# Side-chain changes in a minibinder against a nuclear transport factor 2 family protein

Target, a nuclear transport factor 2 family protein from Bacillaceae: MDTIQEVLDQYYKSWNEGFKSKNGDDIRKYLSKSFIGFWGNSNLNHPEQYDYHYDINAVLQQYDENTEMTLEPLSITERNNGDEHIILGTKVSIINGSPAYAKCMFIWRREENNWKLLREFIEIEK

Starting binder, 81 residues: SQEAQDREEVNYLYNRIRRVAGELGTPQAEDLKDIAEILYDLYQKDPKLAEVVIAILREILKTLEAALEAARKASGEGPSQ

Predicted starting complex, target first:
């Protein structure tokens, strides 16, 4: 079973390849069937909510193929006897050569000997 | 101090989240309350996480308050049978 750090590296690699291919199938493989995500910023009355079935391809289409996304973790904490990792950090995306930042929380859960993304909260900065 | 302001803000947000989620009583509200509790506990262990914790707690509260407003509007327009 890969470590959580190995899985994070693979996950962001799948996003970075997805920006080129515009195909999110490899990204969706990391999502729990129970995945719920929240995406917002200070200008919204509430974040947008999405689940396992969200249109990853539509998200990929919003960005050019040179887009690069990485995570700078501030904290990785185990919970539930090591079955969950709670990650707080900053997502950094290079979009048209300019950095964009988001404050993030992720919950990764062990499911059948794989780490799956269960929850994410992304708060976009300007 | 900034640390004192951060602690006050985290406590305020967490307490309000618990109150609003309790009033809603929905599975989504319970899930968001559980996430807020995780964030609260992480902040207590490591106050350096304040900025990220506060940002996410604010988004959780906004979500819950919007849901409560929607529930009140639906109840005021006609109770379901």
């Amino acid at each position: 079973m890969d470590t959580i750090q190995e899985v994070l590296d693979q996950y962001y690699k799948s996003w970075n390849e997805g920006f080129k291919s515009k195909n999110g199938d490899d990204i969706r493989k990391y999502l729990s069937k129970s995945f719920i995500g929240f995406w917002g910023n200070s200008n919204l009355n509430h974040p947008e909510q999405y689940d396992y079935h969200y249109d990853i391809n539509a998200v990929l289409q919003q960005y050019d193929e040179n887009t690069e996304m990485t995570l700078e973790p501030l904290s990785i904490t185990e919970r539930n006897n090591g079955d969950e990792h709670i990650i707080l950090g900053t997502k950094v995306s290079i979009i048209n050569g300019s950095p964009a930042y988001a404050k993030c929380m992720f919950i990764w859960r062990r499911e059948e000997n794989n780490w799956k993304l269960l929850r994410e909260f992304i708060e976009i900065e300007k | 101090s900034q640390e004192a302001q951060d602690r006050e803000e985290v406590n305020y947000l967490y307490n309000r989240i618990r109150r609003v989620a309790g009033e809603l009583g929905t599975p989504q509200a319970e899930d968001l309350k559980d996430i807020a509790e995780i964030l609260y506990d992480l902040y207590q262990k490591d106050p350096k996480l304040a900025e990220v914790v506060i940002a996410i707690l604010r988004e959780i509260l906004k979500t819950l308050e919007a849901a409560l407003e929607a529930a009140r509007k639906a109840s005021g327009e006609g109770p379901s049978q």

The site lies mostly on the target's β-strands. Target residues Phe38, Leu88, Met105 and Phe121 provide a nonpolar surface, accompanied by charged Arg79, Lys103, Arg119 and Glu123 and a loop spanning Asn41 to Pro47. The binder meets the site with helices 2 and 3.

All structures and binding effects here are computed rather than measured. Each candidate is made from, and compared with, the reference: the best design so far, initially the starting binder.

## Leu32Phe and Leu39Ile

Q: Weaker or stronger: the binder with Leu32Phe and Leu39Ile?

A: Much weaker, by prediction. On helix 2, Phe32 meets target Phe38 and Phe121 just as leucine does, while Ile39 keeps target Met105 but loses Leu88. Binder Leu49 also loses that target leucine. Poorer coverage of Leu88 or crowding by the new ring could be responsible, but the changes cannot be separated. Neither is kept.

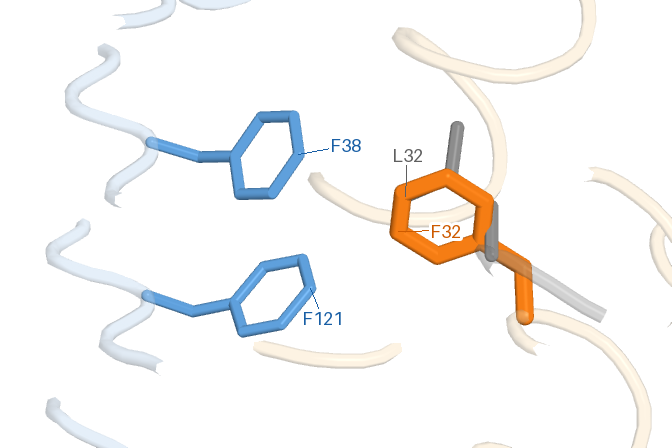
Leu32Phe, with the old side chain in gray, the new one in orange and target Phe38 and Phe121 in blue. The close-ups each come from a single predicted structure, whose polar contacts are dashed; the text goes by what most predictions agree on, which may be fewer bonds.

## Ile56Tyr

Q: Does Ile56Tyr affect how the binder binds the target?

A: It seems to: predicted binding weakens sharply. Ile56, on helix 3, rests against target Met105 and Phe121. Tyrosine leaves Phe121, reaches target Leu88 and Lys103, and hydrogen-bonds to the target backbone at Gly89 and Cys104. The binder shifts, and its Leu39 loses target Met105. The ring probably needs more room than this position offers, at a cost the hydrogen bonds do not repay. Ile56 stays.

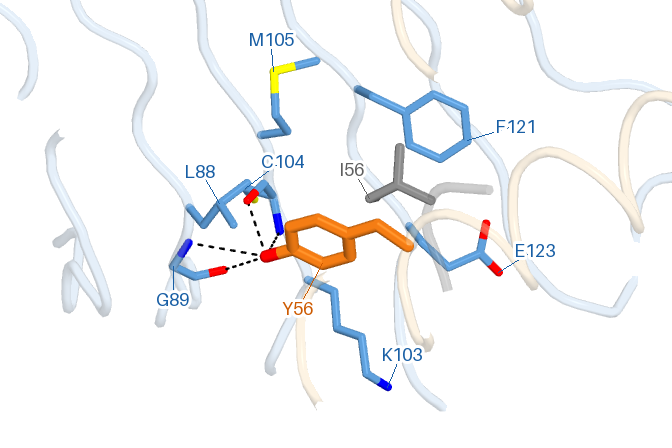
Ile56Tyr among target residues including Gly89, Cys104, Met105 and Phe121.

## Lys62Gln

Q: Does Lys62Gln make the binder–target association less stable?

A: Yes, the modelled association becomes far less stable. Lys62 extends from helix 3 to the target loop, hydrogen-bonding to the backbone of Asn41 and Leu44 and lying against Asn45 and His46. Glutamine only grazes the loop. Being shorter and neutral, it likely lacks the reach and charge to engage those backbone carbonyls. Lys62 stays.

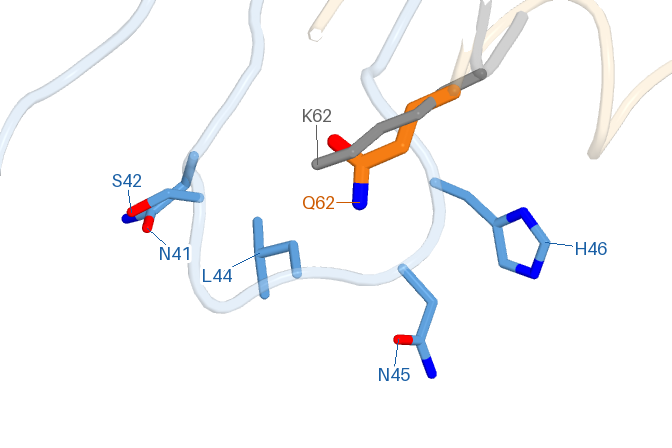
Lys62Gln beside target Asn41, Leu44, Asn45 and His46.

## Ile35Thr and Tyr40Phe

Q: Could you tell me if Ile35Thr and Tyr40Phe make this a weaker binder?

A: Not weaker; predicted to be much stronger, in fact. On helix 2, the smaller, more polar Thr35 retains isoleucine's contacts with target Met105 and Phe121 but no longer touches Arg119. Binder position 40 has no persistent target contact with or without its hydroxyl. Threonine may ease crowding near the arginine, but the contacts do not explain so large a gain, and neither change can take sole credit. Both enter the reference.

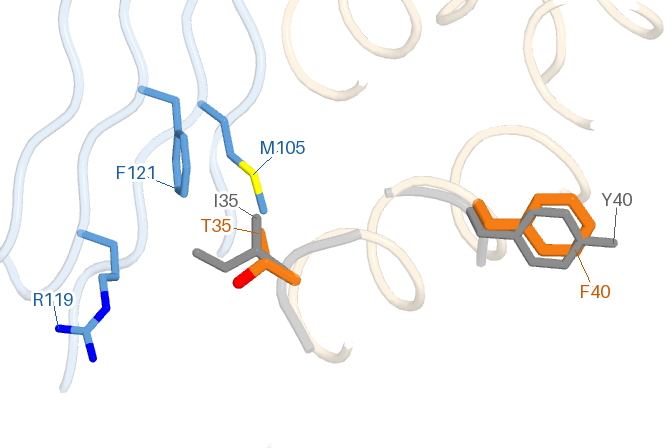
Ile35Thr and Tyr40Phe, with target Met105, Arg119 and Phe121.

## Thr63Val

Q: Is the binder with Thr63Val weaker or stronger?

A: Stronger, as modelled. In the reference, Thr63 on helix 3 touches target Phe38. Valine has nearly the same shape, with a methyl replacing the hydroxyl, and touches target Pro47 as well. Binder Ile38 also gains target Met105. A fully nonpolar side chain plausibly suits the phenylalanine and proline rings better. Val63 is carried forward.

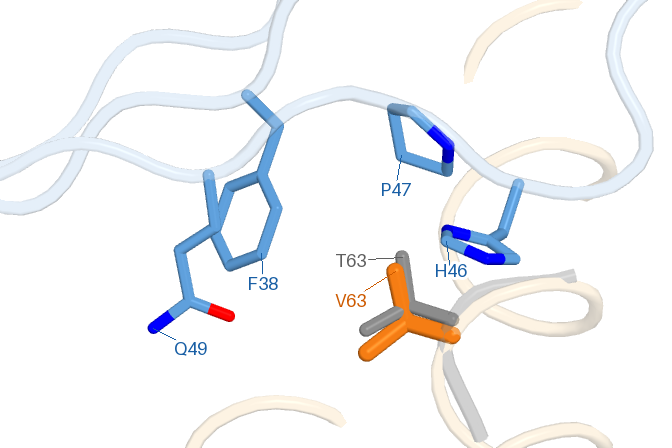
Thr63Val near target Phe38, His46, Pro47 and Gln49.

## Arg18Lys

Q: Has Arg18Lys any effect on binding to the target?

A: It doesn't appear to in the prediction. Position 18 is on helix 1, where neither side chain makes lasting contact with the target, and the positive charge is preserved. Binder Lys62 adds a hydrogen bond to the backbone of target Ser42, without evident benefit. The reference stands.

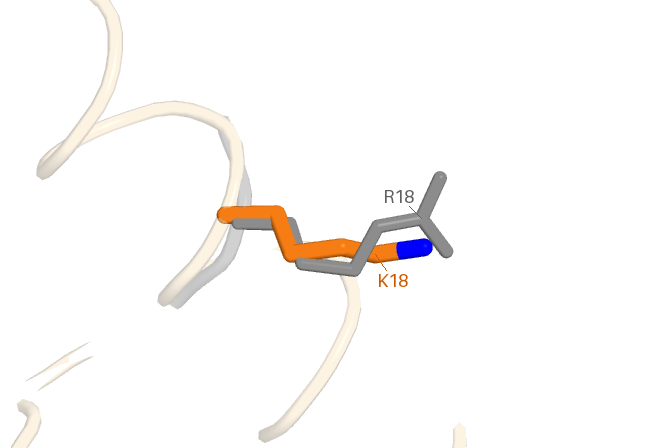
Arg18Lys, with no target residue near enough to draw.

## Glu59Leu

Q: Does Glu59Leu leave the complex less stable?

A: No, the complex is predicted to become more stable. Glu59, on helix 3, lies against target Glu123, bringing negative charges together. Leucine instead settles against target Phe38, Pro47 and Phe121. Relief of repulsion and new nonpolar packing probably outweigh losses elsewhere, such as the contact of binder Leu42 with target Leu88. Leu59 joins the reference.

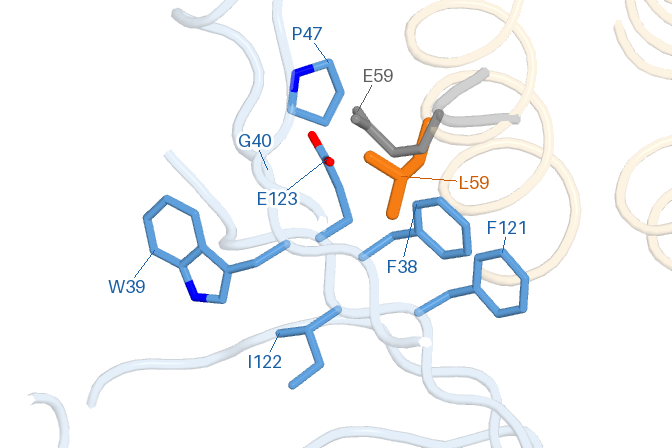
Glu59Leu with target residues including Phe38, Pro47, Phe121 and Glu123.

## Ile56Trp

Q: Might Ile56Trp make this a weaker binder of the target?

A: Yes, it is predicted to be a much weaker one. The reference's Ile56 fits against target Cys104, Met105 and Phe121. With tryptophan, the binder cannot be placed reliably, so there are no new contacts to interpret. Together with the tyrosine result, this suggests that large aromatic rings do not fit here. Ile56 remains.

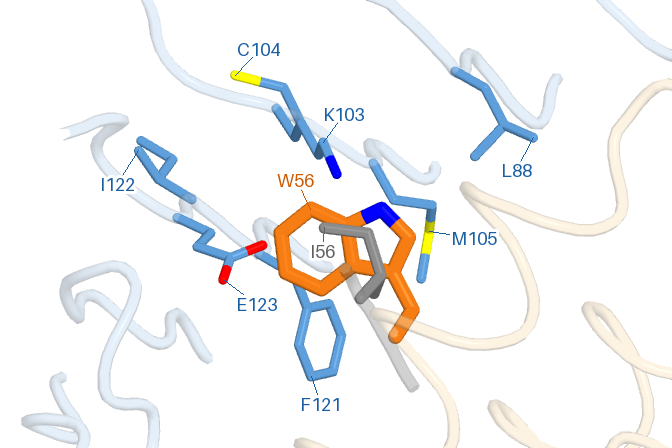
Ile56Trp with target residues including Cys104, Met105 and Phe121.

## Gln28Arg and Ile38Val

Q: Weaker or stronger: the candidate with Gln28Arg and Ile38Val?

A: Neither, by prediction. On helix 2, Arg28 preserves glutamine's hydrogen bond to target Gln49 and adds contact with target Ile36. Val38, though a carbon smaller than isoleucine, still reaches target Arg79 and Ile86. Each replacement seems to do its predecessor's job, and neither is adopted.

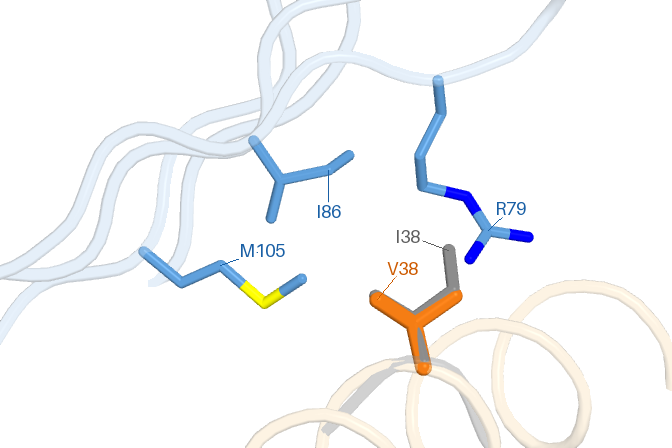
Ile38Val beside target Arg79, Ile86 and Met105.

## Val63Met

Q: Does Val63Met alter how well the binder holds the target?

A: Apparently not: computed binding is about the same. Methionine keeps valine's contacts with target Phe38 and Pro47 and extends to target Gln49, which loses its hydrogen bond with binder Gln28. Nonpolar character seems to matter more here than exact shape. The reference keeps Val63.

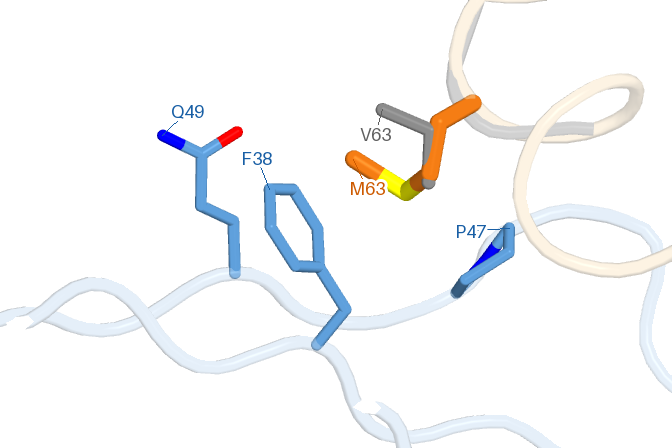
Val63Met near target Phe38, Pro47 and Gln49.

## Lys62Arg

Q: Is the association less stable with Lys62Arg?

A: No, predicted stability is about the same. Arginine retains the hydrogen bond to the backbone of target Leu44 and the contact with Pro47. It loses the bond to target Asn41 but forms a salt bridge with target Glu123. Set beside glutamine's result, this suggests that a long, positive side chain is what counts. Lys62 is retained.

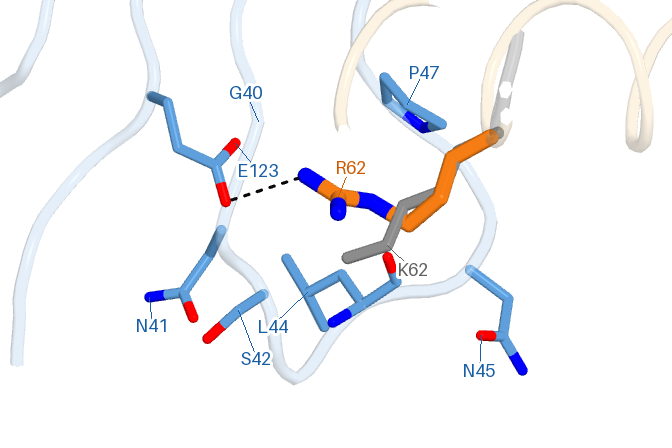
Lys62Arg with target residues including Asn41, Leu44, Pro47 and Glu123.

## Leu42Ala

Q: Could you say whether Leu42Ala makes this a weaker binder?

A: Not weaker, just equivalent in the prediction. Leu42, on helix 2, leans on target Thr77, whereas alanine merely brushes target Leu88. Meanwhile binder Ile38 gains target Met105, and binder Val52 gains target Leu74. Either these contacts compensate or the leucine contributes little. The change is not kept.

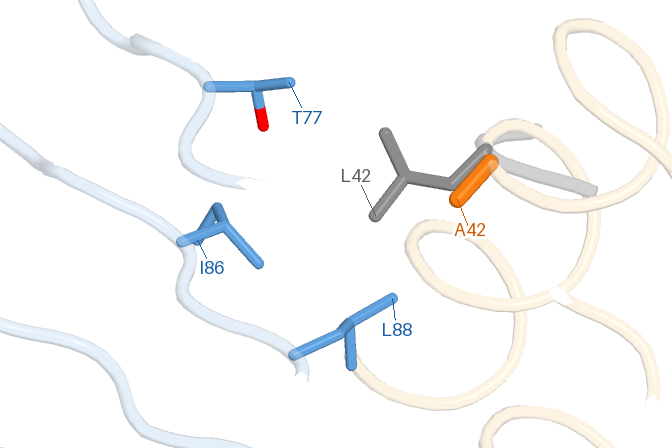
Leu42Ala near target Thr77, Ile86 and Leu88.

## Phe40Leu and Leu42Ala

Q: With Phe40Leu and Leu42Ala together, is binding weaker or stronger?

A: Neither, as computed. Ala42 again gives up target Thr77, with the same gains elsewhere, and binder position 40 still has no regular partner on the target. Since Leu42Ala alone behaves alike, an aromatic ring at 40 appears unnecessary. The reference is unchanged.

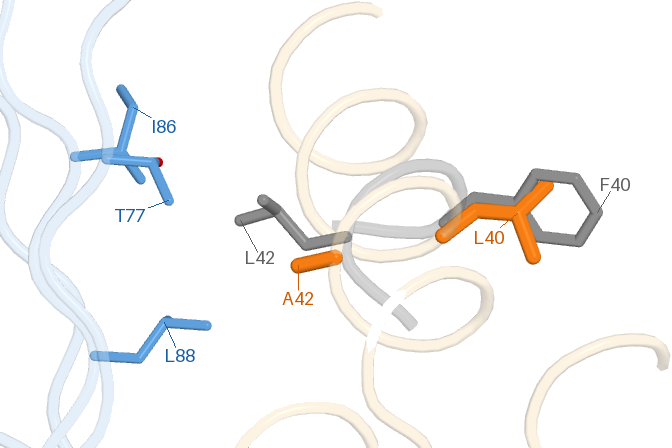
Leu42Ala and Phe40Leu, with target Thr77, Ile86 and Leu88.

## Ala55Trp

Q: Can you tell me whether Ala55Trp affects binding?

A: It doesn't appear to, as modelled. Ala55, on helix 3, touches target Lys103 and Glu123, and tryptophan extends this to Glu125. Binder Lys62 also gains a salt bridge with target Glu123. The flexible, charged side chains around the ring may make room for it while offering little nonpolar burial. Ala55 stays.

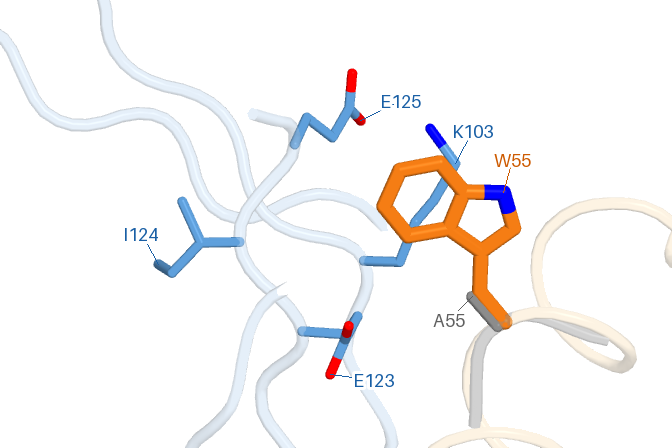
Ala55Trp beside target Lys103, Glu123, Ile124 and Glu125.

## Ile38Val and Leu49Gln

Q: Do Ile38Val and Leu49Gln destabilize the association?

A: No, expected stability is much the same. Val38 keeps target Arg79 and Ile86 and adds Met105. On helix 3, Leu49 lies against target Leu74 and Ser75; glutamine still touches the first and hydrogen-bonds to the second. This may be an even trade of packing for a polar interaction. Neither change is carried forward.

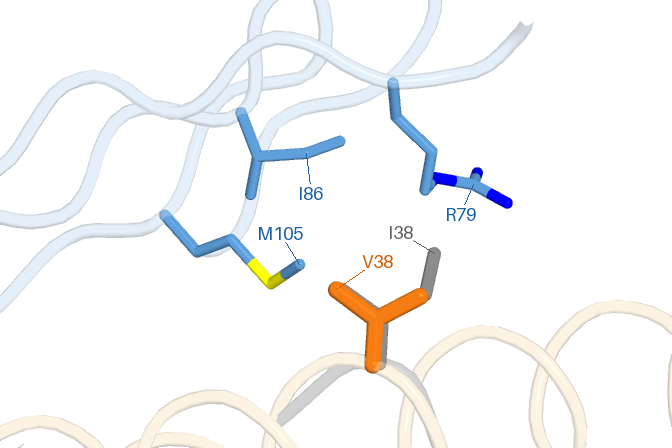
Ile38Val with target Arg79, Ile86 and Met105.

## Thr35Leu and Leu59Tyr

Q: Would Thr35Leu and Leu59Tyr make this a weaker binder?

A: Yes, far weaker by prediction. Leu35 keeps target Phe121 but trades Met105 for Ile107 and Arg119. Tyr59 leaves target Phe121, meets Glu123 and hydrogen-bonds to the target backbone at Trp39 and Gly40. Binder Leu49 and Ala55 lose target Leu74 and Glu123, respectively. Either larger side chain could be disturbing the fit, and their effects cannot be told apart. The reference stands.

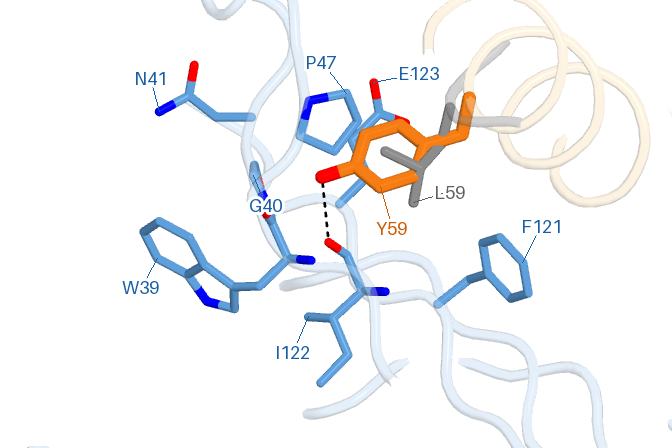
Leu59Tyr with target residues including Trp39, Gly40, Phe121 and Glu123.

## The resulting design

The best design carries Ile35Thr, Tyr40Phe, Glu59Leu and Thr63Val. Its interface is modelled with confidence, and its predicted binding is far better than the starting binder's.

Final sequence: SQEAQDREEVNYLYNRIRRVAGELGTPQAEDLKDTAEILFDLYQKDPKLAEVVIAILRLILKVLEAALEAARKASGEGPSQ

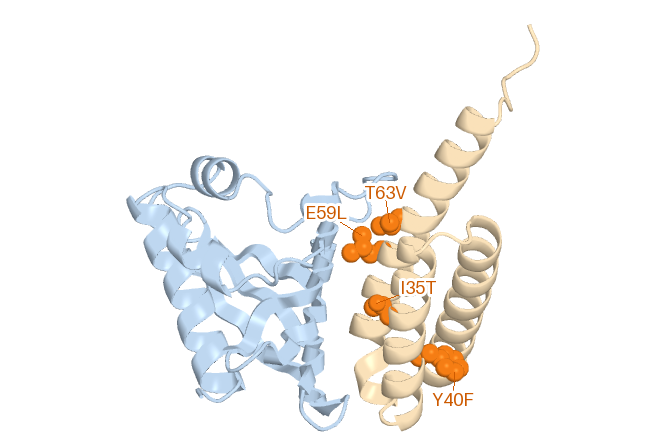
The final complex, with the target in pale blue, the binder in pale orange and side chains that differ from the start as orange spheres.

## What this target wants from a binder

The predictions favor medium-sized aliphatic side chains over target Phe38, Pro47, Leu88, Met105 and Phe121. Binder Leu32, Leu39, Val52, Ile56, Leu59, Ile60 and Val63 cover this surface, with the clearest evidence at 56, 59 and 63, where methionine serves as well as Val63. They also favor lysine or arginine at binder position 62, reaching the target loop's backbone. Thr35 is favored in combination with Phe40, though its own share is unknown.

Binder Asp31 and Glu51 form salt bridges with target Arg119 and Lys103, respectively, but their importance is untested. Binder positions 18, 28, 38, 42, 49 and 55 tolerate the replacements tried without improving.

The predictions disfavor large aromatic rings at binder position 56, glutamine at 62, and a negative charge at 59 beside target Glu123. They also disfavor the pairs Phe32 with Ile39 and Leu35 with Tyr59. On this site, they favor a side chain that fits the nonpolar surface over a bulkier one that adds hydrogen bonds.